Substitutions in a nanobody modelled against the immunity protein Imm1

The target was the immunity protein Imm1 from Actinoplanes, possibly a single domain of it. Its sequence was: MSSWHFAHESGPVTGEGAVTHLRERVAAGELETWLRHDDGRMLGVVTNGNRAMVMAMDEFGDPSRHAVDPDANGEESGYRLSNGQVDRYDNRDTIPLGTALDVVRELIDHGRWPAEVAWQDDRN

The site spanned strands bearing Trp34, Arg36 and several methionines, together with nearby loops, including the one from Glu59 to Pro63. The binder was a 113-residue nanobody, numbered sequentially along its chain, with the starting sequence: DVQLQASGGGSVQAGGSLRLSCVASQNNKRLFSMGWYRQVPGSQRERVALILEGFVEYAGSVEGRFTISRDNAKNSIYLQMNNLKPEDSAVYYCRASSFKAYWGQGTQVTVSS

The predicted pose of the binder on its target:
């Protein structure tokens, strides 16, 4: 059984459970969320309520990939991190929030990045 | 882009302590994780400690002896190394990541038996 957990929580989640919890966190103003797999991989979701930066780290803590929207223009702010810093990202380096939730669901339930979502390889 | 400066290395006898520091440059606006790695010549670099959003992970060989901490106001991390052993001797590198990994210059730690 796949074992993804929200950071600092012990119970594993399903894709649907994670999506529900992420929506609850966003509604409560918790805009930076991390999940961890038992093998050490991590998934980060930072949203401004409209779009999200979705980034993966491998089991060694190294950057792996992040979702991109290659045809998107402009940038948005409001990506408030848990330490109080507010980031600004180019829209090309983010995806709509609904799409981000789909990525989370698919990765947790099926262990794969959705084929229709573009990504950038962040490994060196 | 991001410049990382590590310091605090040195020589100590087994059982001793050292505290490493790493400061990230002011132009590093989005660092999700930071950590410490170490390397003995001829070997692969080994992860020692990682801190991400308050979540902390250690290599099994250092757990209970080393403590990583982060000071976001100073863009810094620290590695408190207690009860040092000769096998902890290595060059220690700090690392930070955003979409890309950034590495600092190493600082030598030498533990004499």
């Amino acid at each position: 059984m796949s074992s993804w957990h929200f950071a600092h929580e012990s119970g594993p989640v399903t894709g649907e459970g994670a999506v529900t919890h992420l929506r609850e966190r966003v509604a409560a103003g918790e805009l930076e969320t991390w999940l961890r797999h038992d093998d050490g991989r991590m998934l980060g979701v930072v949203t401004n309520g409209n779009r999200a930066m979705v980034m993966a780290m491998d089991e060694f803590g190294d950057p792996s990939r992040h979702a991109v929207d290659p045809d998107a223009n402009g940038e948005e702010s409001g990506y408030r991190l848990s330490n109080g810093q507010v980031d600004r990202y180019d829209n090309r380096d983010t995806i709509p929030l609904g799409t981000a939730l789909d990525v989370v669901r698919e990765l947790i339930d099926h262990g794969r990045w959705p084929a229709e979502v573009a990504w950038q390889d962040d490994r060196n | 882009d991001v410049q990382l400066q590590a310091s605090g290395g040195g020589s100590v006898q087994a059982g001793g302590s050292l505290r490493l520091s790493c400061v990230a440059s002011q132009n590093n606006k989005r660092l999700f994780s930071m950590g410490w790695y170490r390397q003995v010549p001829g070997s692969q670099r080994e992860r020692v400690a990682l801190i991400l959003e308050g979540f902390v992970e250690y290599a099994g060989s250092v757990e209970g002896r080393f403590t990583i901490s982060r000071d976001n106001a100073k863009n810094s991390i620290y590695l408190q190394m207690n009860n040092l052993k000769p096998e902890d001797s290595a060059v220690y590198y700090c690392r930070a990541s955003s979409f890309k990994a950034y590495w600092g210059q190493g600082t030598q730690v030498t533990v004499s038996s």

All structures were predicted, and every binding outcome was computed from them rather than measured. Each round made substitutions in the best design so far, initially the starting nanobody.

In the first round, L52Y+R95A sharply reduced predicted binding. The binder's Leu52, in CDR2, had rested against target Trp34, Met42 and Met57. Its Arg95, in CDR3, had formed a salt bridge with target Asp62 and a hydrogen bond to the Gly61 backbone. The variant could not be placed reliably, but alanine can make neither polar interaction, and tyrosine may have crowded the hydrophobic patch.

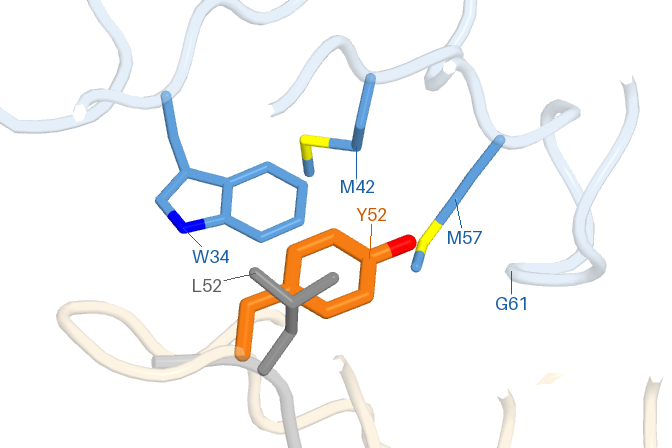
L52Y near target Trp34, Met42, Met57 and Gly61, with the old side chain gray, the new one orange and target residues blue. The close-ups each come from a single predicted structure, whose polar contacts are dashed; the text follows the consensus of the predictions, so the two can differ.

Versus the starting design, F32I+A101P was predicted to be the weaker binder. Phe32, in CDR1, had lain against target Trp34 and Met55, whereas Ala101, in CDR3, had no consistent contact. The new binding position was uncertain. Loss of the aromatic ring or a proline-constrained loop could each have been responsible.

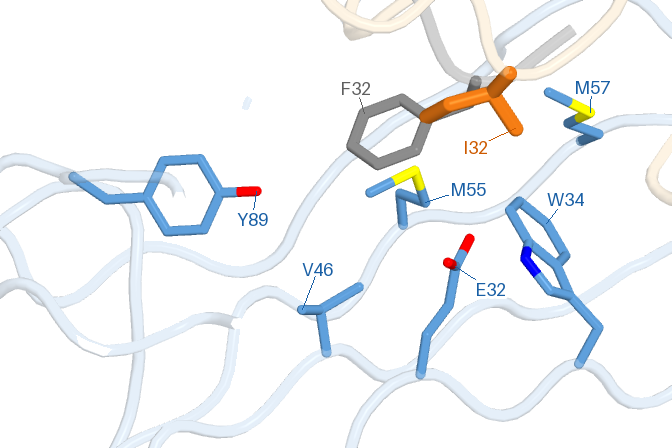
F32I beside target Trp34, Val46 and Met55.

The computed outcome of F32L+F99N was a less stable complex, with no dependable geometry. The pair removed the binder's Phe32 ring and that of Phe99, in CDR3, which had touched target Met53 and His66. Smaller side chains plausibly covered these surfaces less well.

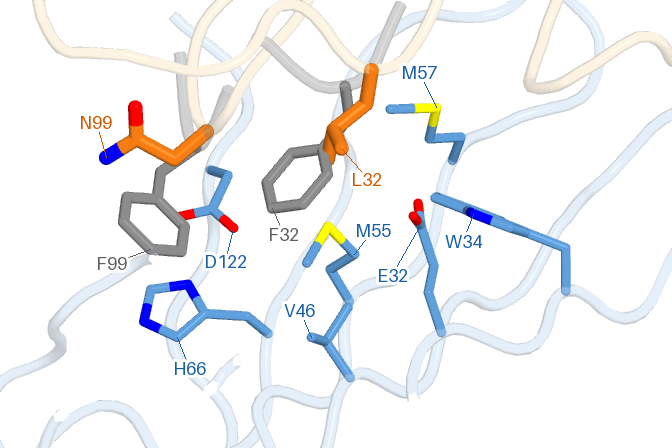
F32L and F99N with target Trp34, Met55 and His66.

In the model, E53T+F99Y appeared to leave the nanobody worse at binding. Glu53, in CDR2, had hydrogen-bonded to target His8 and Ser82 and leaned on Trp34, despite the like charge of target Glu32 nearby. Threonine shortened that side chain, while tyrosine added a hydroxyl to the ring at 99. Without a reliable pose, the cause remained open.

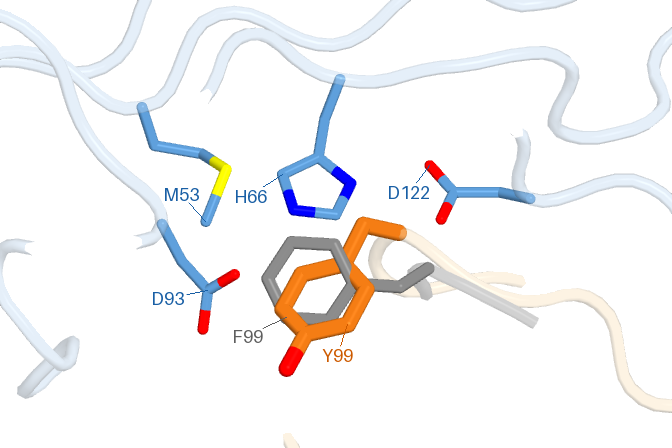
F99Y near target Met53, His66 and Asp93.

F32Y+S97F lowered predicted binding and gave no trustworthy placement. Tyrosine added a polar group to a ring that had faced target Trp34 and Met55. Phenylalanine introduced bulk in CDR3, where the small Ser97 had sat against target Pro63. Either might have fitted poorly.

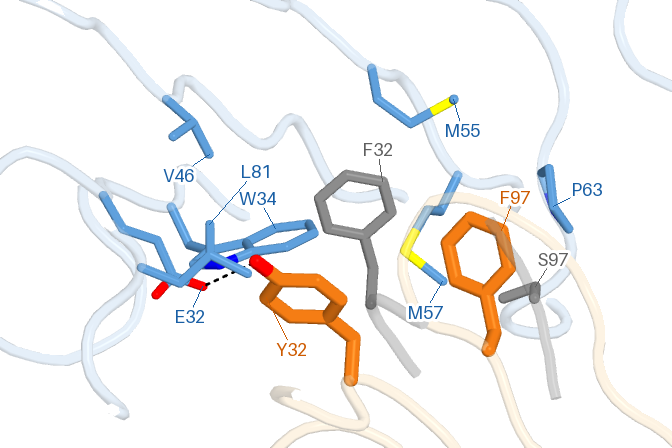
F32Y and S97F among target Trp34, Met55 and Pro63.

Compared with the starting design, F55E+S97M was expected to bind more weakly. Phe55, in CDR2, had covered target Arg36 and Met42. Glutamate could in principle pair with the arginine but gave up that nonpolar surface, and methionine again enlarged position 97. The pose was too uncertain to assign new contacts.

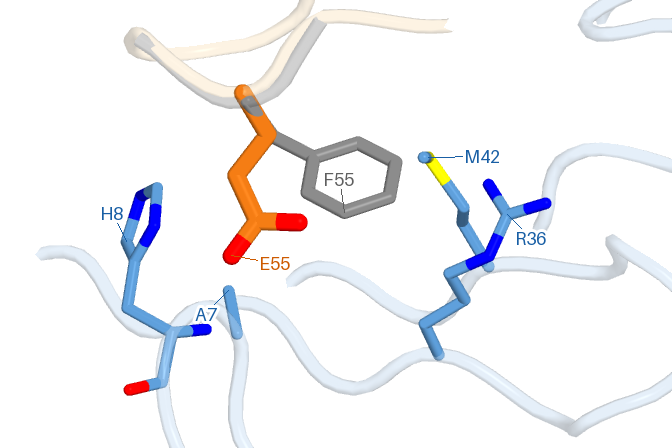
F55E, laid onto the earlier design's pose, with target Ala7, His8, Arg36 and Met42.

E53H+E57W left the predicted stability of the complex about unchanged. The binder's His53 kept the contact with target Trp34 and hydrogen-bonded to Glu32, replacing a like-charge approach, but lost the bonds to His8 and Ser82. Also in CDR2, Trp57 gave up the salt bridge from Glu57 to target Arg36 and found no lasting partner. Gains and losses may have cancelled, and the pair was not kept.

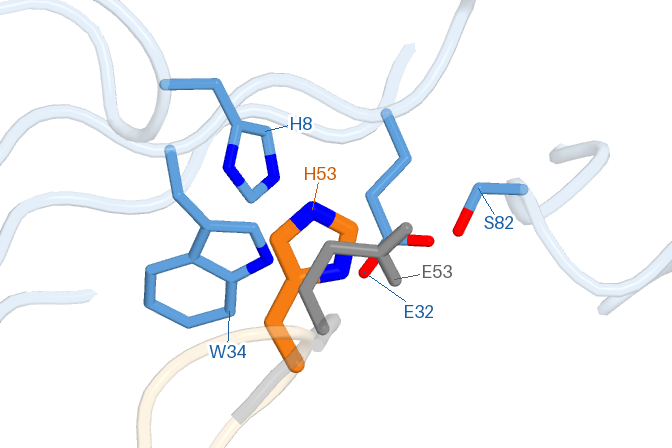
E53H with target His8, Glu32, Trp34 and Ser82.

As modelled, R30P+S97D made the nanobody a poorer binder, with an unresolved pose. Arg30, in CDR1, had touched target Leu81, and proline would both remove its long side chain and restrict the loop. Aspartate at 97 brought a negative charge toward an already acidic target loop, another possible cost.

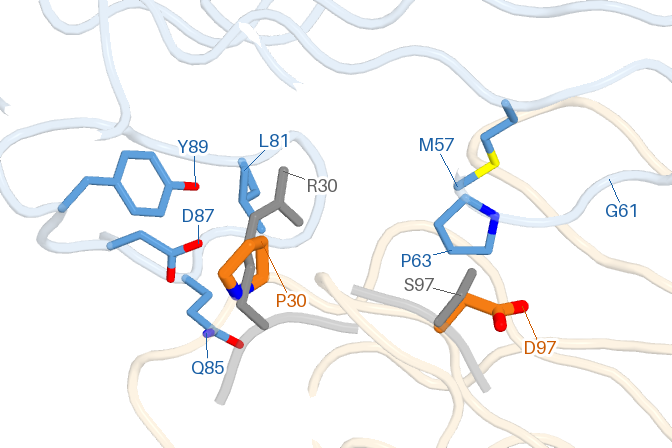
R30P and S97D near target Pro63, Leu81 and Asp87.

K29S+F99Y left predicted binding essentially as it was and was not carried forward. In CDR1, the backbone hydrogen bond from Lys29 to target Gln85 gave way to glancing contact of Ser29 with Gln85 and Asp87. Tyr99 stayed on target Met53 and exchanged His66 for Tyr89. Tyrosine's acceptability here pointed tentatively to E53T as the liability in the fourth round.

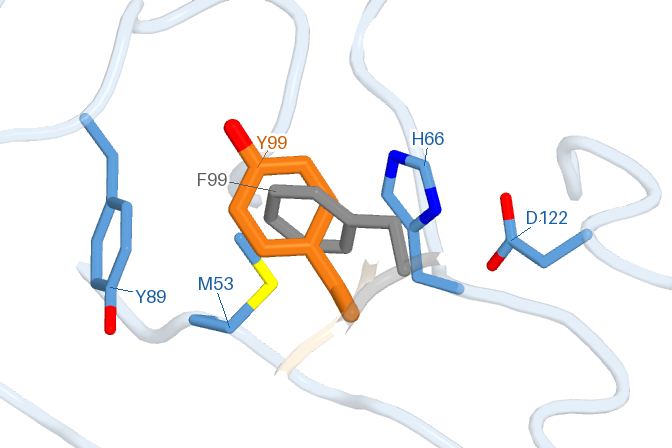
F99Y with target Met53, His66 and Tyr89.

Versus the starting design, S33L+L50F was predicted to be the stronger binder, and it became the best design so far. In CDR1, Leu33 retained the serine's contact with target Met57 and also reached Gly61. In CDR2, Phe50 met target Met42 and Phe60, where leucine had touched Gly61. The binder's Phe32 additionally engaged target Glu32 and Leu81. The larger nonpolar side chains may have filled the interface better, although their contributions were not separable.

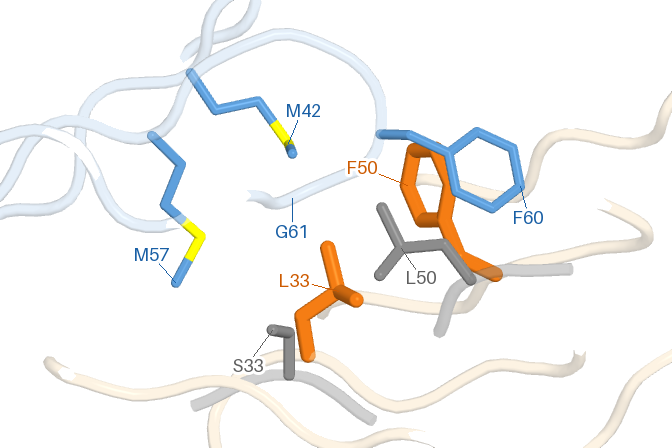
S33L and L50F with target Met42, Met57, Phe60 and Gly61.

The computed outcome of L33I+F50S was a complex of about equal stability, so Leu33 and Phe50 stayed. Ile33 preserved the contacts with target Met57 and Gly61, while Ser50 kept Phe60 but lost Met42. A new salt bridge from the binder's Arg30 to target Glu32 and a hydrogen bond from its Glu57 to the target's Phe60 backbone may have compensated. A ring at 50 thus seemed dispensable in this setting.

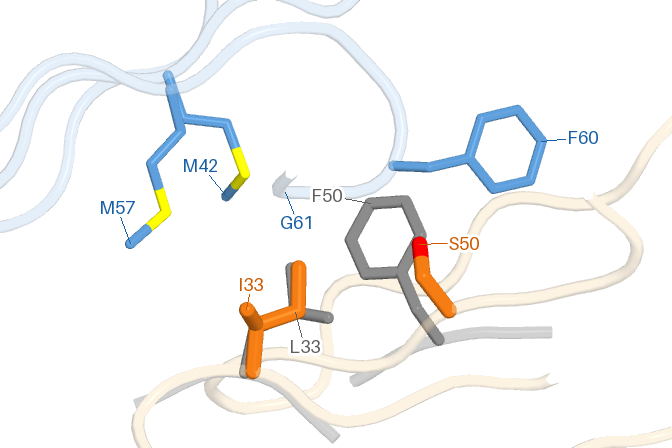
L33I and F50S with target Met42, Met57, Phe60 and Gly61.

In the model, F55N+K100R appeared to impair binding. In the best design so far, Phe55 lay across target Phe6, Ala7, Trp34, Leu35 and Arg36, whereas Asn55 offered only a hydrogen bond to the Ala7 backbone. Position 100, in CDR3, merely grazed target Pro63 as either lysine or arginine. The lost aromatic packing was therefore the likelier cause.

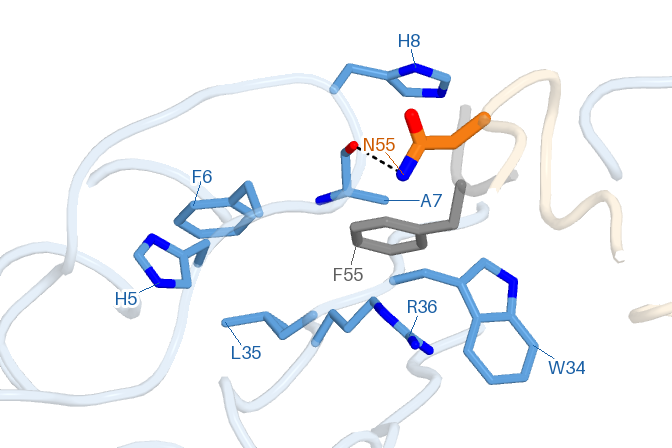
F55N near target Phe6, Ala7, Trp34, Leu35 and Arg36.

F99W+K100R boosted predicted binding, and both substitutions were carried forward. The binder's Trp99 kept the contacts with target Met53 and His66 and extended to Met55, Tyr89 and Asp93, while Arg100 remained marginal to Pro63. The broad indole ring probably suited this methionine-rich, partly aromatic surface, though it was never tested alone.

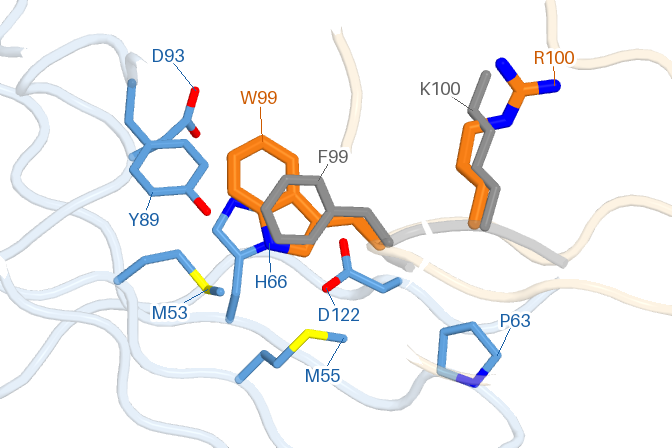
F99W and K100R with target Met53, Met55, Pro63, His66, Tyr89 and Asp93.

Against the best design so far, R30L+L33N was predicted to bind about equally well and was not retained. The binder's Leu30 touched target Tyr89, where arginine had touched Leu81. Asn33 stayed against target Met57 and hydrogen-bonded to the Gly61 backbone. Since leucine, isoleucine and asparagine at 33 all reached Gly61, reach may have mattered more than hydrophobicity.

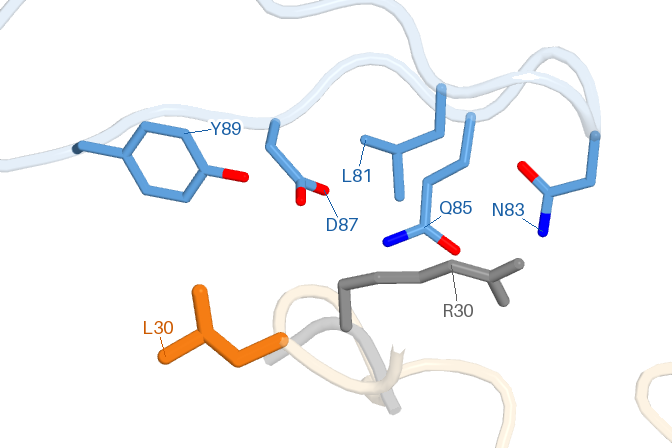
R30L near target Leu81, Asp87 and Tyr89.

F32P+G54P greatly destabilized the predicted complex. The binder's Phe32 had by then engaged target Glu32, Trp34, Val46, Met53, Met55 and Leu81, of which Pro32 retained only Trp34. In CDR2, Pro54 pressed on target Ala7 and His8, which glycine had only brushed, and the neighboring Phe55 lost target Trp34 and Leu35. A vacated hydrophobic patch and a stiffened loop may both have contributed.

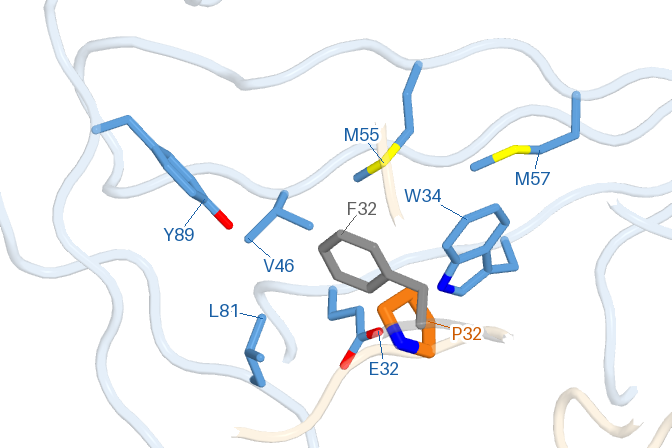
F32P with target Glu32, Trp34, Val46, Met55 and Leu81.

In the model, R95K+A101S appeared to improve binding, and the pair was kept. The binder's Lys95 preserved the salt bridge with target Asp62 and hydrogen-bonded to the backbones of both Phe60 and Gly61, where arginine had by then bonded only to Phe60. Ser101 traded alanine's contact with target Pro63 for a hydrogen bond to Asp62. Framework Tyr37 and Trp103 also made new contacts with target Phe60. Together, the changes seemed to supply donors suited to this acidic loop and its backbone carbonyls.

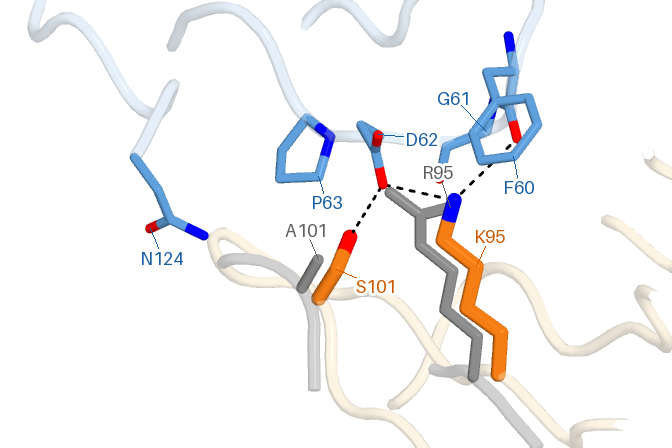
R95K and A101S with target Phe60, Gly61, Asp62 and Pro63.

The best design overall carried S33L+L50F+R95K+F99W+K100R+A101S. It was predicted, with a confident interface, to bind far better than the starting nanobody. Its sequence was: DVQLQASGGGSVQAGGSLRLSCVASQNNKRLFLMGWYRQVPGSQRERVAFILEGFVEYAGSVEGRFTISRDNAKNSIYLQMNNLKPEDSAVYYCKASSWRSYWGQGTQVTVSS

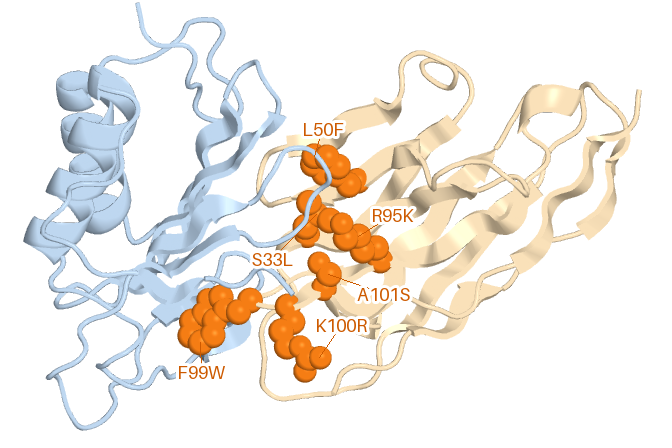
The final complex, with the target pale blue, the binder pale orange and the side chains that differed from the start as orange spheres.

The predictions favored a binder that covered the target's tryptophan and methionine surface with large nonpolar groups: phenylalanine at 32, leucine at 52 and tryptophan at 99, with phenylalanine at 55 toward target Phe6 and Arg36. Along the target's Phe60 to Asp62 loop, they favored a positive side chain at 95, a small hydrogen-bond donor at 101, serine at 97 and a medium-sized residue at 33. Binder positions 29, 50 and 57 appeared more forgiving, and 100 lay at the margin. Because substitutions always came in pairs, the warnings were inferences, but the predictions argued against replacing Phe32 or Phe55, removing the charge at 95, enlarging Leu52, putting bulk or negative charge at 97, and introducing proline into the binding loops.